The target, a Microbacteriaceae polymerase nucleotidyl transferase domain-containing protein: MSTTAQQASAPRPPGRGETLDVVVARAGDLRRALAPLGARSISVFGSVARRSERPDSDVDLLVDLEADVGLFALLRMQGIAQEILGMSVDLVPRADVKADIAKSIAKDEIRL

The starting binder, a 122-residue nanobody (VHH): QVQLVESGGGVVQAGGSLRLSCAASGSSILILRSAWYRQAPGNVRRLVAAIRNPRLDTNYEDSVRGRFTISRDNAENTVSLQMNSLKPEDTAIYYCNVRAYSAVASFQISSWGQGTQVTVSS

Numbering runs sequentially along each chain, with no antibody scheme. All structures here are computed, so read every binding effect as a prediction rather than a measurement.

The nanobody's CDR2 lies against the target helix bearing L71, L75 and Q78 and reaches the strand carrying V89 and D90. CDR3 covers the target loop at F45 and G46, the acidic D58 and D60, and the helix containing D100 to I105, which CDR1 also touches. Each mutant is made from the template, meaning the best design so far, beginning with the starting binder.

Bearing the S28G substitution, the binder is predicted to bind the target less strongly. S28 in CDR1 hydrogen-bonds to target D100, and the glycine mutant has no reliable pose. Losing the hydroxyl and loosening the loop could both contribute, and the template keeps S28.

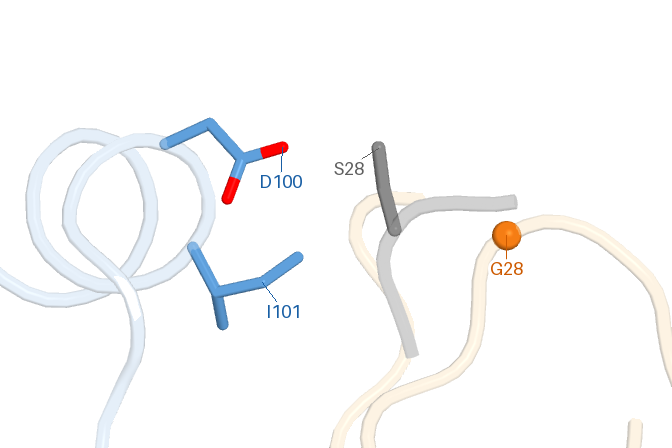
S28G beside target D100 and I101, with the old side chain gray, the new residue orange and target residues blue. Here and below, any dashes link polar atoms that lie close in one sampled model; the text goes by what most predictions agree on, which may be fewer bonds.

In the presence of R52T and R99H, modeled binding appears diminished. R52 in CDR2 forms a salt bridge with target D90 and hydrogen-bonds to Q82, S88 and the V89 backbone, while R99 in CDR3 pairs with target D58. The mutant cannot be placed with confidence. Removing long, positive side chains from an acidic surface is a plausible cause, though the mutations cannot be judged separately. Both arginines stay.

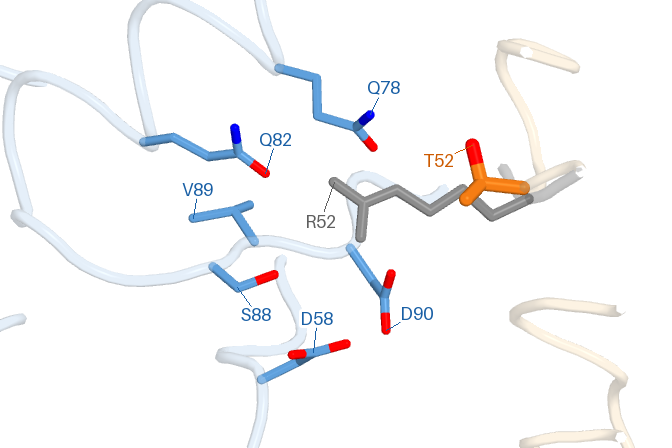
R52T, laid onto the earlier design's pose, with target D58, Q82, S88, V89 and D90.

Versus the template, the N53R and P54N double mutant is predicted to bind better. In CDR2, N53 only grazes the target, whereas the longer, positive R53 forms a salt bridge with target D96. P54 packs against target L71, L74, L75 and Q78, and N54 gives up most of that contact. Elsewhere, binder R99 gains a salt bridge to target D60, and binder Q108 a hydrogen bond to target S47. The new polar contacts may outweigh the lost packing, but neither mutation can take sole credit. This mutant becomes the template.

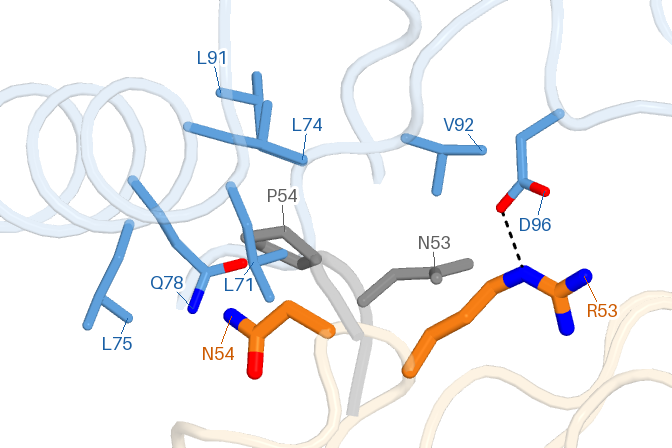
N53R and P54N among target L71, L74, L75, Q78, V92 and D96.

Put simply, R52Y is expected to make this binder stick far less tightly. The template's arginine engages target S88, D90 and the V89 backbone, while the tyrosine mutant finds no convincing pose. A neutral, rigid ring cannot replace the salt bridge and probably fits these polar partners poorly. R52 stays.

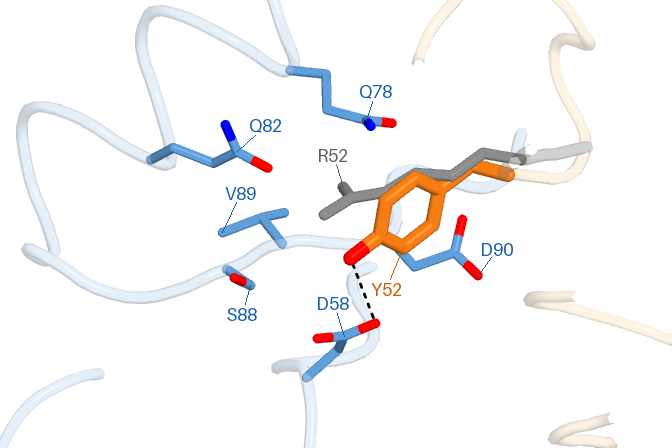
R52Y with target Q82, S88, V89 and D90.

Q108T may render the binder more potent than the template, according to the prediction. Q108 in CDR3 hydrogen-bonds to target S47 and D60, and the shorter threonine keeps only the D60 bond. CDR2 adjusts too: R53 trades its salt bridge with target D96 for packing against target V92, and binder N54 now rests on target L71 and hydrogen-bonds to its backbone. The gain may come from that adjustment, or from holding D60 with a less flexible side chain. T108 is carried forward.

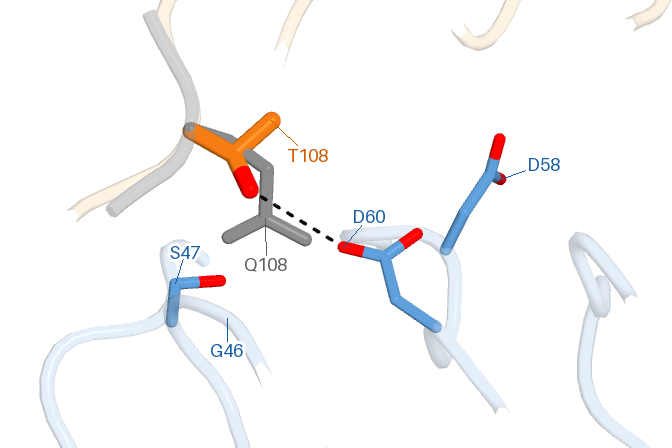
Q108T near target G46, S47, D58 and D60.

Provided F107D is present, the binder's hold is predicted to tighten. F107 in CDR3 makes no lasting contact with the target. Aspartate forms a salt bridge with target R50, packs against target S47 and R50, and hydrogen-bonds to target S52 and the S47 backbone. Binder Y101 also gains a hydrogen bond to the backbone of target S104. A carboxylate seems well matched to this patch of positive charge and hydrogen-bond donors, and D107 joins the template.

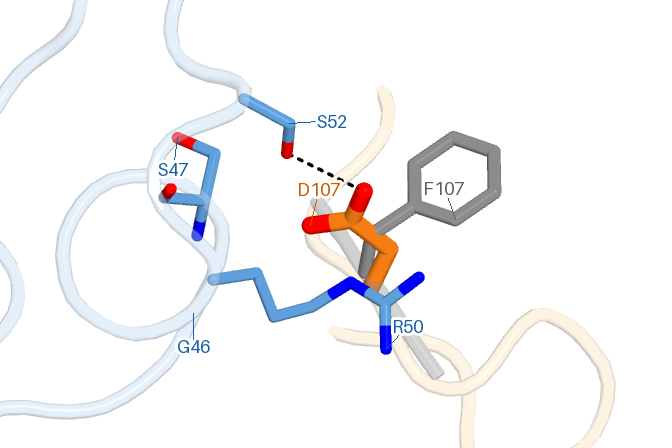
F107D with target G46, S47, R50 and S52.

With the L56T substitution, the binder is modeled as binding less strongly. L56 in CDR2 packs against target L71 and F72. Threonine makes no steady contact, and the binder adopts a different pose. A short, partly polar side chain is probably a poor partner for this hydrophobic helix face, so L56 is kept.

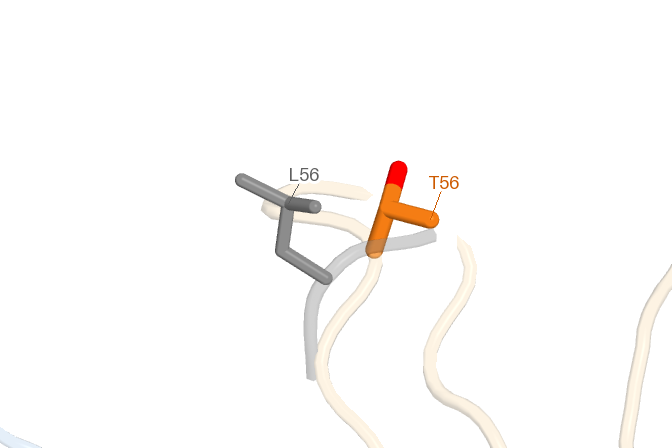
L56T, with the old binder laid onto the new pose and no target residue close enough to draw.

With N54D in place, predicted binding is diminished. N54 sits against target L71 and hydrogen-bonds to its backbone, while D54, in a different pose, only brushes target D96. Aspartate has nearly the same shape, so the likely trouble is the loss of the amide donor or the added negative charge. The template retains N54.

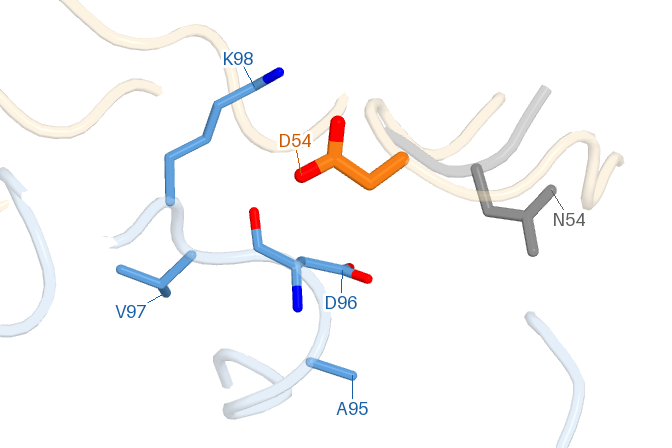
N54D, with the old binder laid onto the new pose, near target A95, D96, V97 and K98.

Against the template, D107G is computed to bind worse. The aspartate's network with target S47, R50 and S52 shrinks to a faint touch on R50. This suggests that the earlier gain came from what aspartate adds, beyond simply removing phenylalanine. D107 stays.

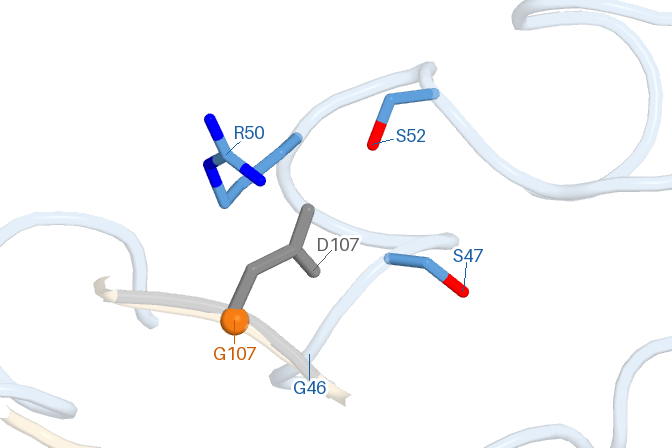
D107G beside target G46, S47, R50 and S52.

In plain terms, L56I makes the modeled binder stick less tightly. Isoleucine still touches target L71 but exchanges F72 for L75. Binder N54 also loses its packing and hydrogen bond with target L71, and binder D57 its packing on target L75. Hydrophobicity alone seems insufficient, perhaps because branching next to the backbone disturbs how the loop sits. Leucine is retained.

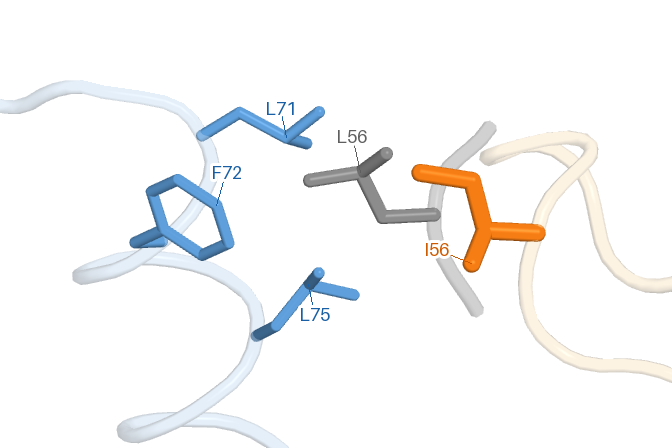
L56I against target L71, F72 and L75.

L32F with Y101G is predicted to render the binder far less potent than the template. L32 in CDR1 only skims target F45, D60, D90 and V92. Y101 in CDR3 nestles among target F45, G46, I101, S104 and I105 and hydrogen-bonds to the side chain and backbone of S104. No dependable pose emerges for the mutant. Losing the tyrosine is an obvious suspect, but the bulkier F32 could also contribute, and neither mutation is kept.

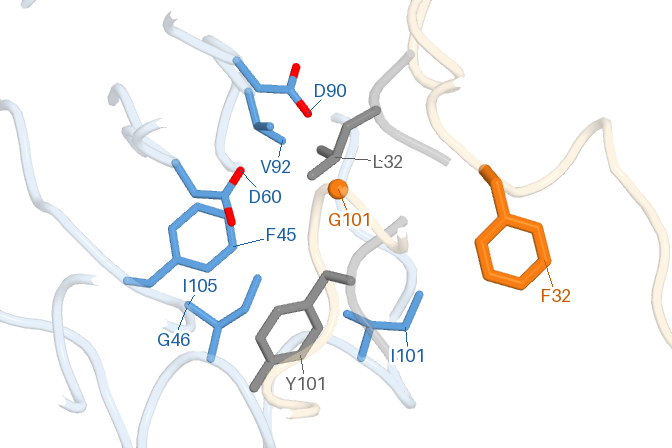
L32F and Y101G with target F45, G46, D60, D90, V92, I101 and I105.

Once Y101T is present, the binder's hold is expected to loosen greatly. Threonine keeps only a glancing contact with target I101, giving up the tyrosine's packing and its bonds to target S104. Binder A103 picks up target D100, but binder N54 loses target L71 and binder L56 loses target F72. This single mutation shows that the position matters by itself, probably because a large side chain is needed to span the target's loop and helix. Y101 stays.

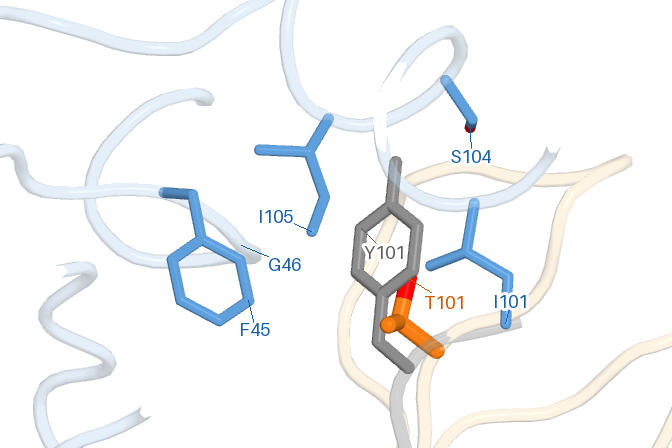
Y101T among target F45, G46, I101, S104 and I105.

Bearing L56F and D107G, the binder has weaker predicted binding. F56 keeps target L71 but not F72, and G107 scarcely reaches target R50. Binder N54 and D57 come away from target L71 and L75, respectively, although binder Y101 gains a hydrogen bond to the backbone of target I105. Since D107G is unfavorable alone, the effect of L56F remains unclear. The template is unchanged.

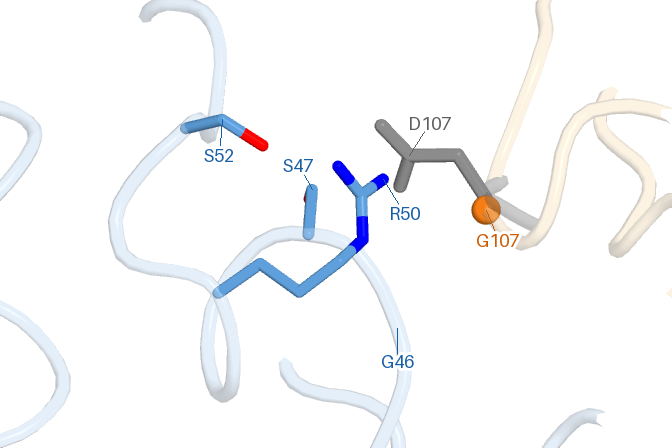
The D107G mutation of this pair, near target G46, S47, R50 and S52.

In the presence of L56I and D107H, computed binding appears reduced. I56 again contacts target L71 and L75 in place of L71 and F72, and binder N54 loses its bond to the L71 backbone. H107 makes only slight contact with target R50, as might be expected without a negative charge. L56I already hurts alone, so histidine's share is uncertain. Neither is carried forward.

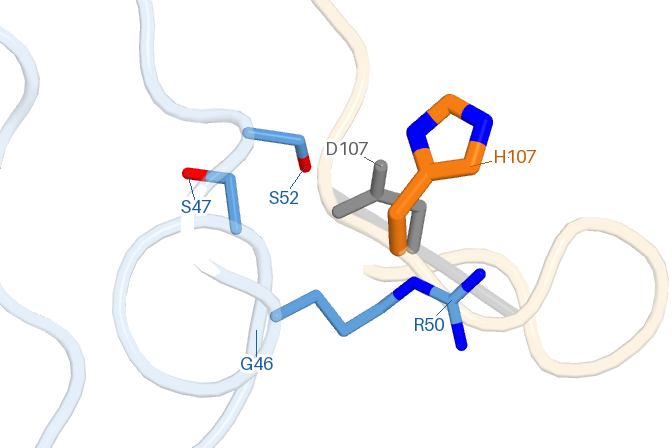
D107H alongside target G46, S47, R50 and S52.

Versus the template, R52E is predicted to bind far worse. Where arginine pairs with target D90 and bonds to Q82, S88 and the V89 backbone, glutamate puts a negative charge close to target D58 and D90. The pose shifts, with binder N54 losing target L71 and binder L56 losing target F72. Repulsion probably adds to the damage, though the neutral tyrosine's result suggests that losing arginine's contacts is costly already. R52 remains.

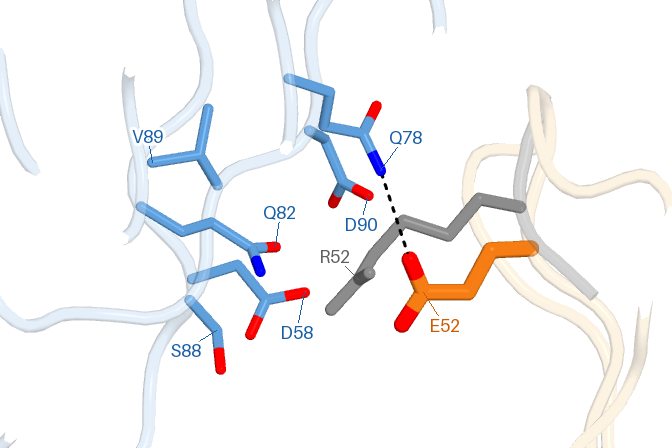
R52E with target D58, Q82, S88, V89 and D90.

Simply put, Y101Q is expected to make this binder stick much less tightly. Glutamine preserves packing on target I101 and I105 and a hydrogen bond to the S104 side chain, but misses target F45, G46 and the S104 backbone. Binder L56 and A103 gain contacts with target L75 and D100, respectively, while binder N54 loses target L71 and binder D57 loses target L75. Taken with Y101T, this points to the broad aromatic ring as the important feature. The tyrosine is kept.

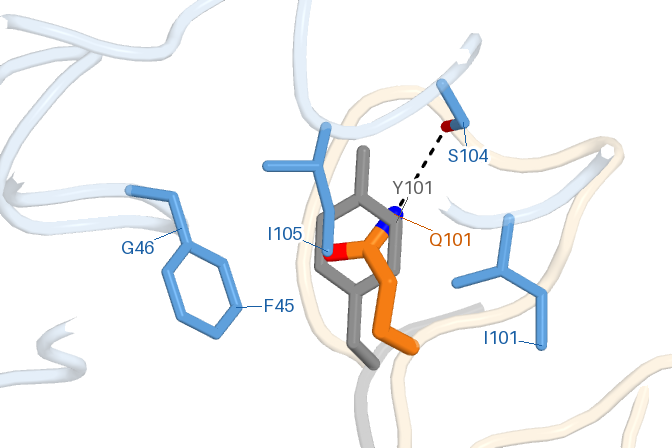
Y101Q amid target F45, G46, I101, S104 and I105.

L32V with N54S may leave the binder far less potent than the template, going by the models. Both side chains shrink: L32 lies at the edge of contact with target F45, D60, D90 and V92, and binder N54 packs and hydrogen-bonds at target L71. The mutant has no well-defined pose, so its contacts cannot explain the size of the loss or show which mutation causes it. Both are dropped.

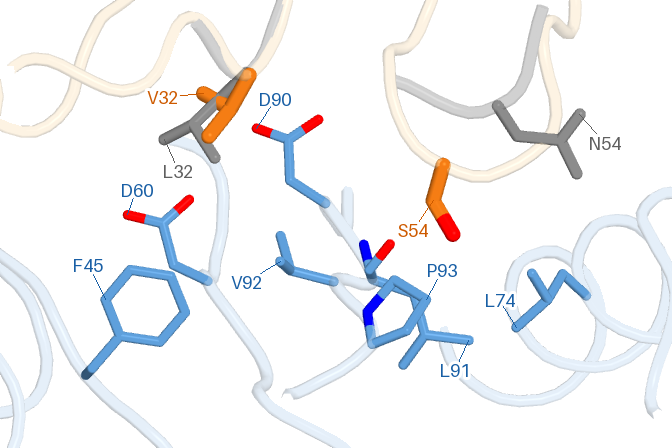
L32V and N54S, laid onto the earlier design's pose, with target F45, D60, L74, D90 and V92.

Provided L56V is present, the binder's predicted grip loosens. Leucine's packing against target L71 and F72 disappears, valine finds no steady partner, and the pose changes. Valine, threonine and isoleucine all branch at the beta carbon and all fall short here, which suggests that leucine's shape and reach matter. L56 stays.

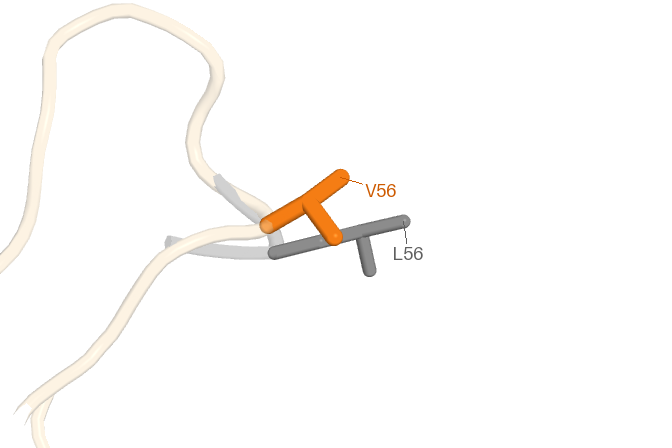
L56V, with the old binder laid onto the new pose and no target residue within drawing distance.

Carrying D57H, the binder is predicted to bind less strongly. D57 in CDR2 lies against target L75 and hydrogen-bonds to target Q78, while histidine hardly meets either. Binder R52 also loses its bond to target Q82, and binder N54 its bond to the backbone of target L71. The compact aspartate may help seat the whole loop along the helix, and it is retained.

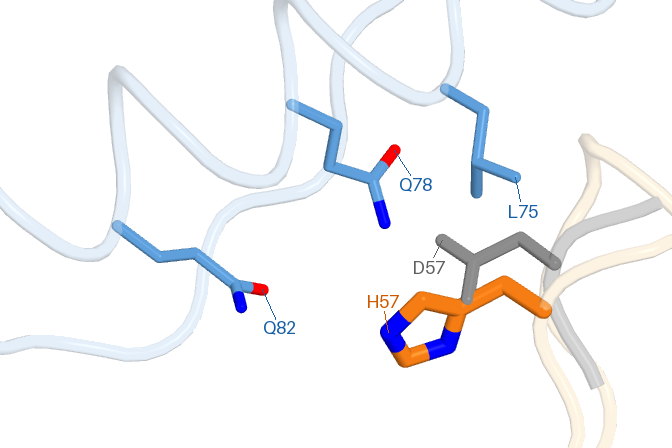
D57H near target L75, Q78 and Q82.

The best design overall carries N53R, P54N, F107D and Q108T. It is predicted to bind far better than the starting binder, with moderate confidence in the modeled interface.

Its sequence: QVQLVESGGGVVQAGGSLRLSCAASGSSILILRSAWYRQAPGNVRRLVAAIRRNRLDTNYEDSVRGRFTISRDNAENTVSLQMNSLKPEDTAIYYCNVRAYSAVASDTISSWGQGTQVTVSS

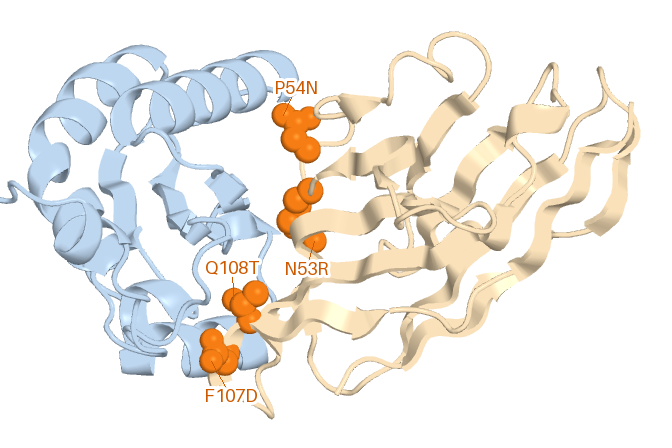
The whole final complex, with the target pale blue, the binder pale orange and the side chains that differ from the start as orange spheres.

For this target, the predictions favor a binder anchored by R52 and Y101. Position 52 wants a long, positive hydrogen-bond donor facing target D90, Q82, S88 and V89. Position 101 wants an aromatic ring with a hydroxyl, spanning target F45 and the helix around S104. Nearby, the favored charges are complementary: binder D107 meets target R50, and binder R99 meets target D58, D60 and D90, although R99 is never mutated alone. Threonine is preferred over glutamine at binder position 108, beside target D60.

Along the target's L71 helix, the models favor a neutral amide at binder position 54, leucine at 56 and aspartate at 57. Binder R53 rests on target V92, with its individual contribution unresolved, and in CDR1 serine at 28 is worth keeping opposite target D100. The changes predicted to weaken binding are a neutral or acidic residue at 52, a smaller nonaromatic one at 101, an acid at 54, beta branching at 56, glycine at 28, and loss of the carboxylate at 57 or 107.